Interviewer: The target is a CdiI immunity protein domain-containing protein from Gammaproteobacteria.

Target sequence: MNLKEHTERICSLLEHSSYEEEAESIQDMYYKVEHLETNHAERISALENLISRCHPRWLGDYYIAGLSYQEWTNLIASFKKKLLKEIKRSRN

Starting minibinder: MKKKITIKEARLQGIPADEEEGEPASLMLEIEAQTSDGETAWFDIVQDDDDGAFEIVSEDSMFQFNEDSKAPTLEAAVKLMVEIAEAQL

Structure prediction before any mutation:
Amino acid sequence: MNLKEHTERICSLLEHSSYEEEAESIQDMYYKVEHLETNHAERISALENLISRCHPRWLGDYYIAGLSYQEWTNLIASFKKKLLKEIKRSRN
Amino acid sequence: MKKKITIKEARLQGIPADEEEGEPASLMLEIEAQTSDGETAWFDIVQDDDDGAFEIVSEDSMFQFNEDSKAPTLEAAVKLMVEIAEAQL
Repeated sequence: MNLKEHTERICSLLEHSSYEEEAESIQDMYYKVEHLETNHAERISALENLISRCHPRWLGDYYIAGLSYQEWTNLIASFKKKLLKEIKRSRN
Repeated sequence: MKKKITIKEARLQGIPADEEEGEPASLMLEIEAQTSDGETAWFDIVQDDDDGAFEIVSEDSMFQFNEDSKAPTLEAAVKLMVEIAEAQL
């Protein structure tokens, strides 16, 4: 599952669990990641924003319908790792 | 005065393999730490897909880690993280 597919999966799960505002905010950040040049400051800031959400006390605190806590936190950790790899490319 | 890093919480996450992306299963350790003057710091220790070593990443601007901030085990990476972070306080 690539970074776009991860974003879509997380947003779909949040929406189905009634966290629509969080899903919309994540989609807004990912739009910048998708449409800005790799080294653009606003793209890097959007990646930093998304990484900060991948936190036990932020995304990890949501109750996701149909997933166990372990399944949800595994998905978040996978997403975070891909984001960390992407931001590393953006900084060289 | 000596400033120190205290680990307040560490969470070990298992990242499953992703065959479509060619990614092996790996580990991530998420660390919440606190400086002796009360600031919260967040660190990640992430297993590299290529060599299996553990790379230290900070999510805030207080600390600087580089390509050599790696260790062969999680335990060694945590010790290295604390050593590097305390040297920068």

Designer: All structures are computed, and each change in binding reflects how a model rates the variant's predicted interface, not a measurement.

Interviewer: What does E20M/Q47D/E59H do to the binder?

Designer: It scores below the starting design, our incumbent. M20 removes a like charge near target E5, and D47 swaps a backbone hydrogen bond to target K81 for a salt bridge. Loop residue H59 gives up a salt bridge with target K80, resting against it and I51 instead. The edits' individual effects can't be separated.

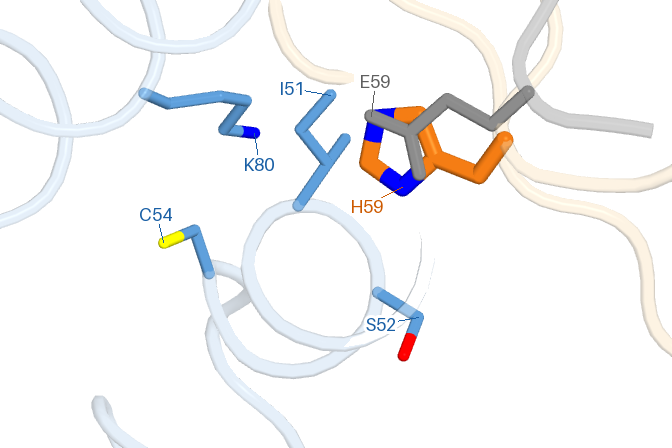
E59H near target I51 and K80, with the old side chain gray, the new one orange and target residues blue. Dashes in these pictures mark polar contacts in a single prediction; the text follows the consensus of the predictions, so the two can differ.

Interviewer: And E9Q/E30L?

Designer: Predicted affinity is about unchanged. E9, on the first strand, only grazed target R57. On the second, L30 loses the salt bridge to target K80 and most contact with P56, so that bridge looks dispensable.

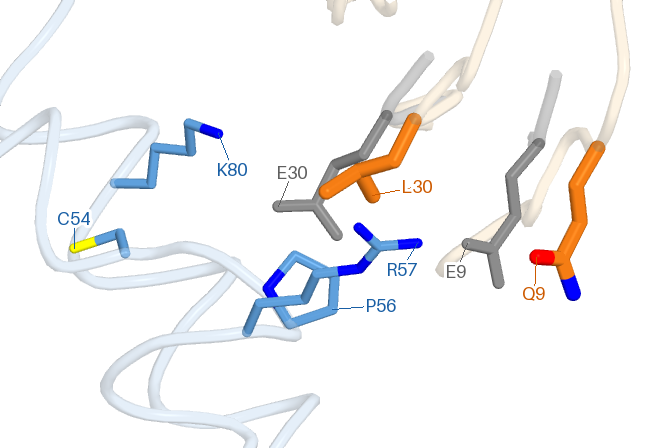
E30L and E9Q with target P56, R57 and K80.

Interviewer: How about M28Q/E59Q/E67L?

Designer: The predicted effect is negative. M28 lay against target K80 and K81, whereas Q28 hydrogen-bonds to A77's backbone. Q59 leaves target K80 for C54 and H55, and position 67 stays out of contact. Lost packing, here and at binder R11, Q13 and V46, may be the cost.

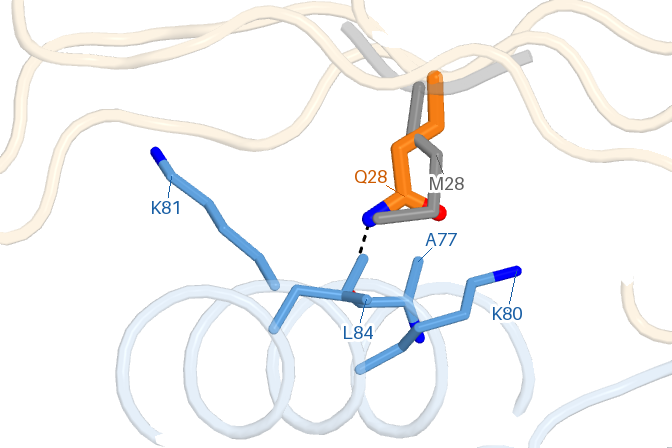
M28Q among target A77, K80 and K81.

Interviewer: E59R by itself?

Designer: It scores level with the incumbent. Arginine brings a like charge near target K80, but leans on I51 and makes a backbone hydrogen bond to R91, which may compensate.

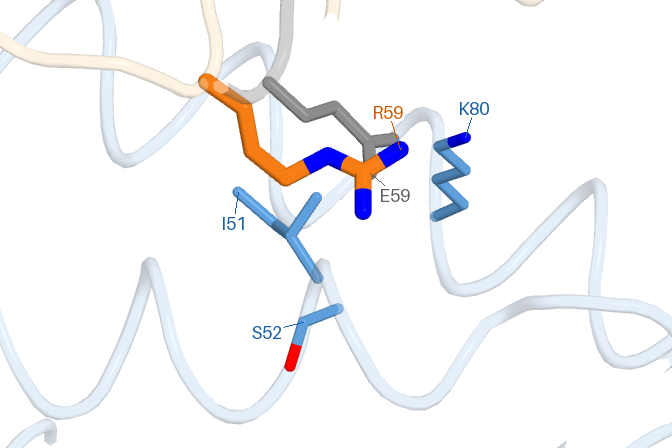
E59R near target I51 and K80.

Interviewer: What about D44Q?

Designer: That underperforms in silico. On the third strand, glutamine still touches target K80 but cannot form aspartate's salt bridge, suggesting the charge helps here.

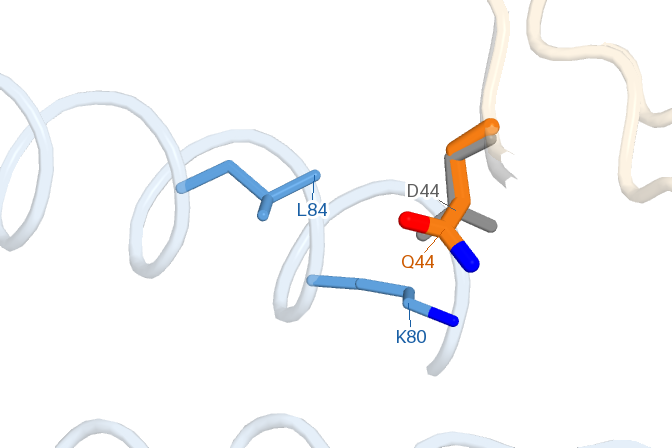
D44Q beside target K80 and L84.

Interviewer: And within L27Y/W42Y/D44Q?

Designer: This variant roughly ties the incumbent. Position 27 makes no steady contact, and Y42 loses tryptophan's packing against target H55 and P56. Q44 now reaches target L84 too, while binder P16 meets target N74. Such added packing may offset the missing bridge.

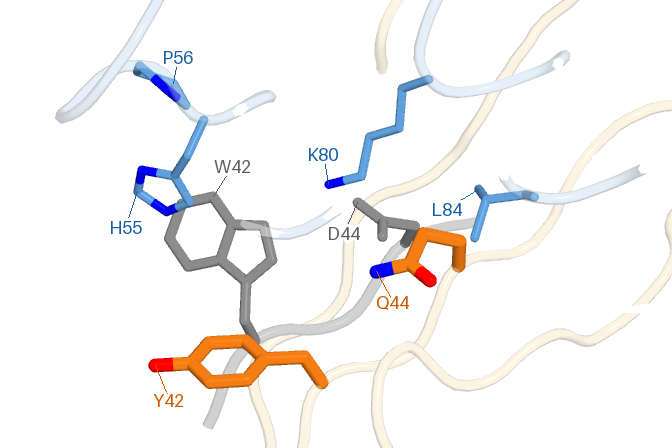
D44Q and W42Y with target H55, P56, K80 and L84.

Interviewer: What happens with E30I?

Designer: The predicted effect is neutral. Isoleucine keeps the contact with target P56 and drops the K80 salt bridge, again at no evident cost.

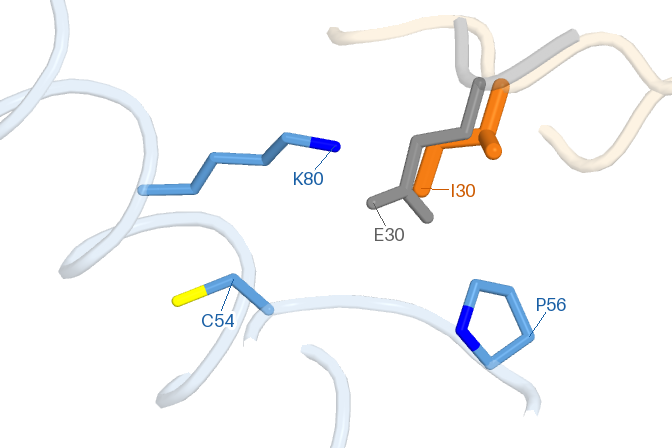
E30I near target P56 and K80.

Interviewer: Q13M/E59V/E67A?

Designer: Predicted affinity hardly moves. On the first strand, M13 extends the contact with target A77 to T73. V59 exchanges the bridge to target K80 for nonpolar contact with I51, and A67 stays clear of the interface.

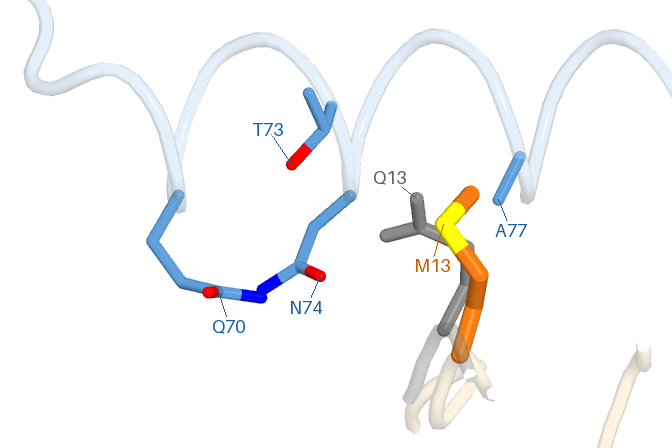
Q13M beside target T73 and A77.

Interviewer: How does I15Y/E30V fare?

Designer: It scores far below the incumbent. I15, on the first strand, nestled against target A77, S78 and K81. The model cannot place the variant reliably, so there are no new contacts to interpret, though tyrosine may be too bulky for that helix face.

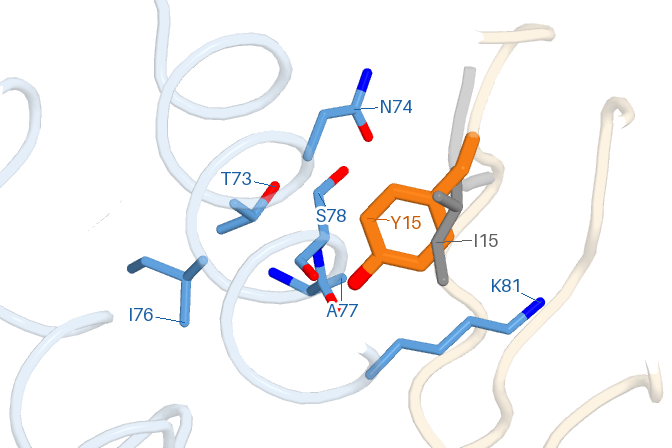
I15Y laid onto the earlier design's pose, near target A77, S78 and K81.

Interviewer: And Q13M/E30V/D49E?

Designer: Predicted affinity is lower. M13 again covers target T73 and A77, and V30 retains P56 but not K80. Loop residue D49 bridged target K81 and K85, while the longer E49 keeps only K85. That loss is a plausible cause, but it isn't isolated.

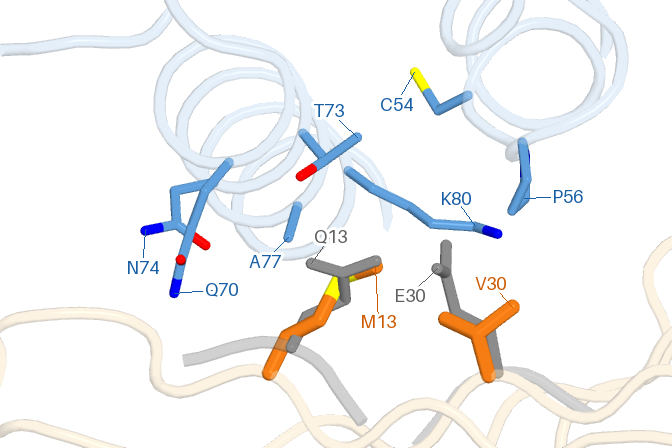
Q13M and E30V with target T73, A77, P56 and K80.

Interviewer: What does E30F do?

Designer: It performs on par in silico. The ring lies against target P56 and K80, apparently an adequate substitute for the salt bridge.

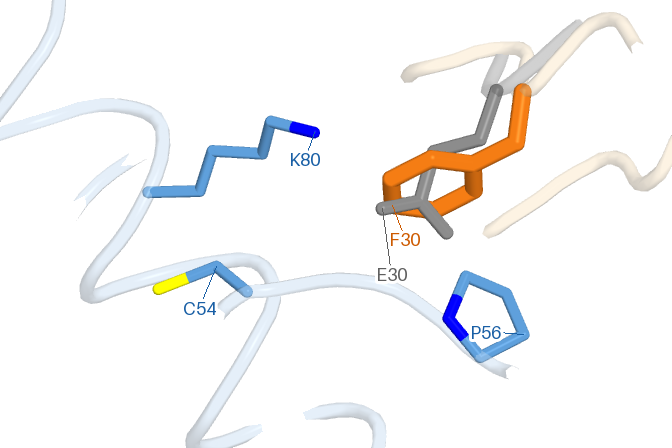
E30F beside target P56 and K80.

Interviewer: I15Y/E30Q?

Designer: The predicted effect is strongly negative. Y15 still touches target A77, S78 and K81, but Q30 leaves P56 and K80, and binder E32 loses its bridge to target R57. Tyrosine may be displacing the sheet. It is common to both steep drops so far, though never tried alone.

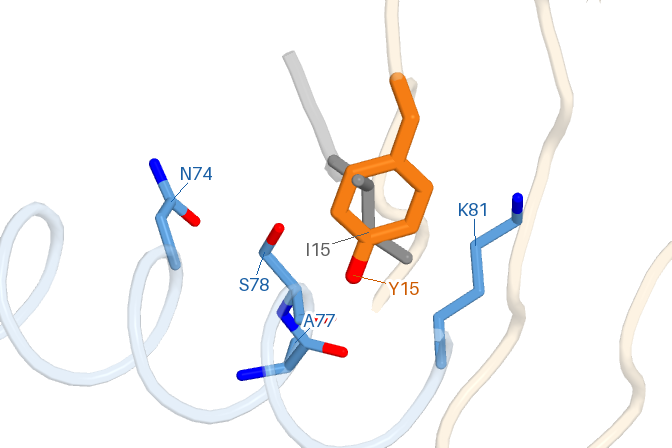
I15Y among target A77, S78 and K81.

Interviewer: What about D60Q?

Designer: It scores above the incumbent and replaces it. This loop aspartate had no steady partner, while the longer, neutral glutamine reaches target S52. That contact, or shedding the charge, seems to outweigh losing binder E59's bridge to target K80.

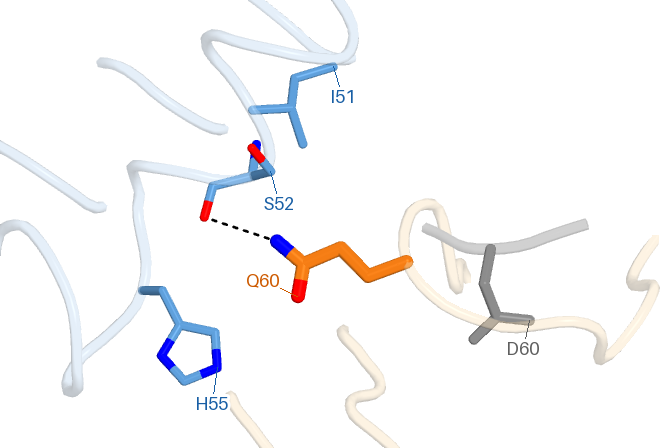
D60Q near target I51, S52 and H55.

Interviewer: On that background, D18K/E55R?

Designer: Predicted affinity is much lower. Loop residue K18 abandons target K82 and M1 for hydrogen bonds to H6 and S78. On the fourth strand, R55 turns a salt bridge with target K88 into a like-charge encounter. This lysine-rich helix probably prefers the acids.

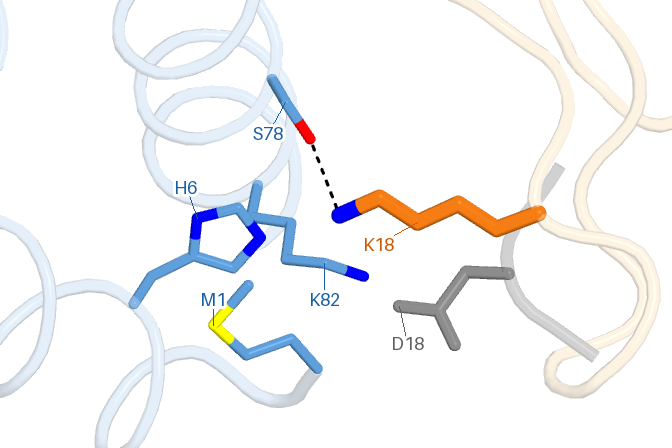
D18K with target M1, H6, S78 and K82.

Interviewer: And P24T/V57F/N66D?

Designer: It outperforms the incumbent in silico, and all its edits carry forward. V57, on the fourth strand, only brushed target L84, whereas F57 spreads across L84, K85 and K88, whose lysine stems offer nonpolar surface. Loop residue D66 adds a backbone hydrogen bond to target K88, and T24 makes no steady contact. The ring is a likely contributor, but this variant doesn't isolate it.

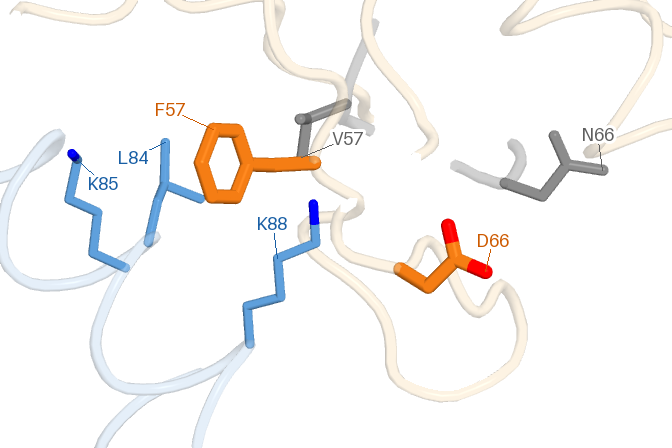
V57F and N66D with target L84, K85 and K88.

Interviewer: What does F57E do?

Designer: It scores far below the new incumbent. Despite the nearby lysines, glutamate scarcely reaches target L84 and K88, and binder I56 loses its backbone hydrogen bond to K88. This site appears to want nonpolar coverage more than charge.

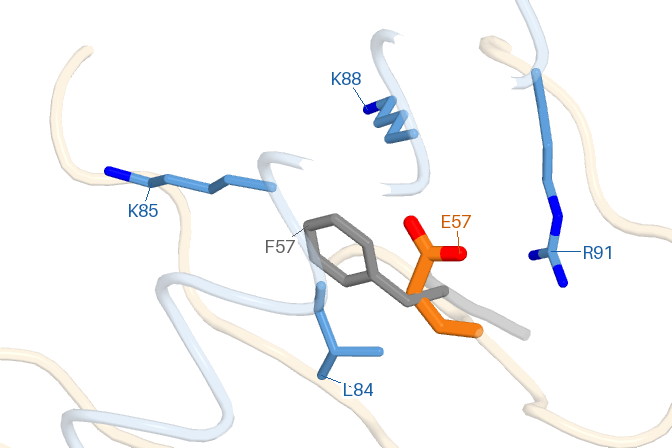
F57E near target L84, K85 and K88.

Interviewer: How about I15V/W42R?

Designer: Predicted affinity is higher, making this the incumbent. I15 had come to touch only target K81, and the smaller valine fits against A77 as well. R42 keeps contact with target H55 despite the like charge of R57, and binder R11 gains a hydrogen bond to H55. Either edit could be responsible.

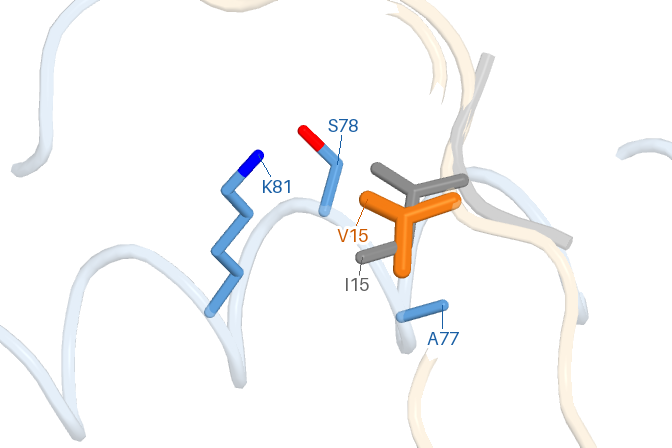
I15V beside target A77, S78 and K81.

Interviewer: F57Y?

Designer: The predicted effect is negligible, so phenylalanine stays. Tyrosine loses target K85 but still covers L84 and K88, suggesting the ring is what counts.

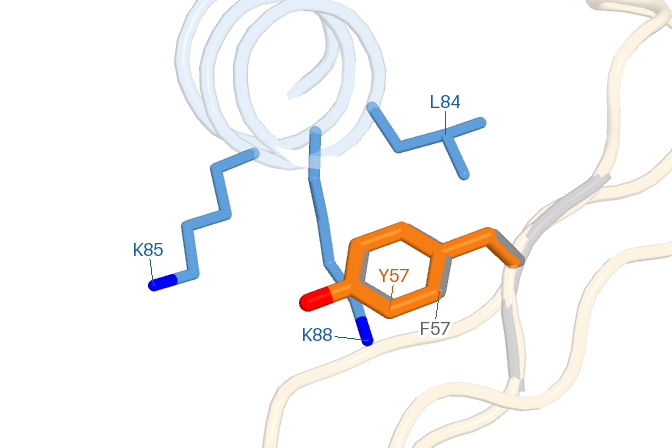
F57Y with target L84, K85 and K88.

Interviewer: And R11V/E21L/F57Q?

Designer: It underperforms in silico. V11, on the first strand, loses target H55 and P56. Loop residue L21 only skims target M1, N2 and K82, where glutamate sat closely. Q57 contacts target L84 but lets go of K85 and K88. Any of these losses could contribute.

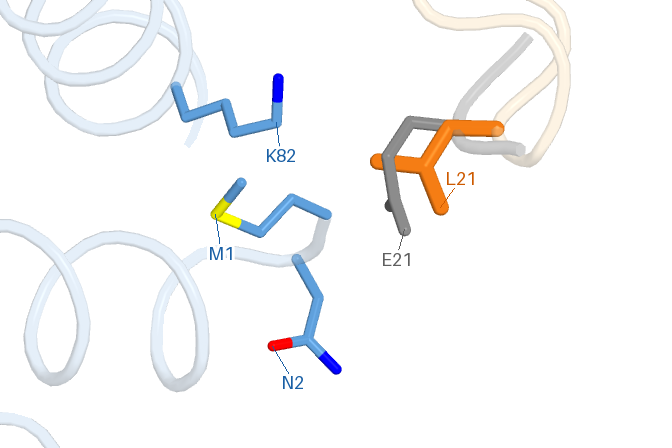
E21L near target M1, N2 and K82.

Interviewer: Which design is best overall?

Designer: The one carrying I15V/P24T/W42R/V57F/D60Q/N66D. It scores far above the start, with a confidently predicted interface.

Its sequence: MKKKITIKEARLQGVPADEEEGETASLMLEIEAQTSDGETARFDIVQDDDDGAFEIFSEQSMFQFDEDSKAPTLEAAVKLMVEIAEAQL

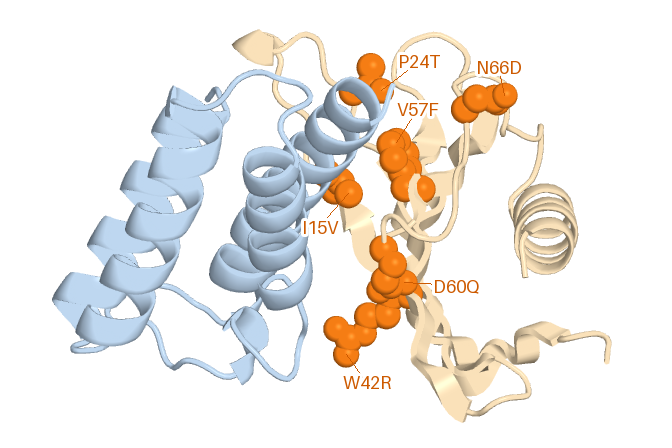
The final complex, with the target pale blue, the binder pale orange and side chains that differ from the start as orange spheres.

Interviewer: So what does this target want from a binder?

Designer: The predictions favor a sheet laid along the target helix bearing A77 through K88, combining acids with nonpolar packing. Binder D18, D44, D49 and E55 pair with that helix's lysines. An aromatic at binder 57 covers target L84 and K88, a compact aliphatic at 15 fits A77 and K81, and M28 lies across K80 and K81. At the edges, binder R11 meets target H55 and P56, and glutamine is favored over aspartate at binder 60. Binder positions 30 and 59 tolerate several side chains.

The predictions argue against glutamate at binder 57 and against neutralizing D44 on its own. On the evidence of combined edits, they also disfavor tyrosine at 15 and positive charges at 18 and 55.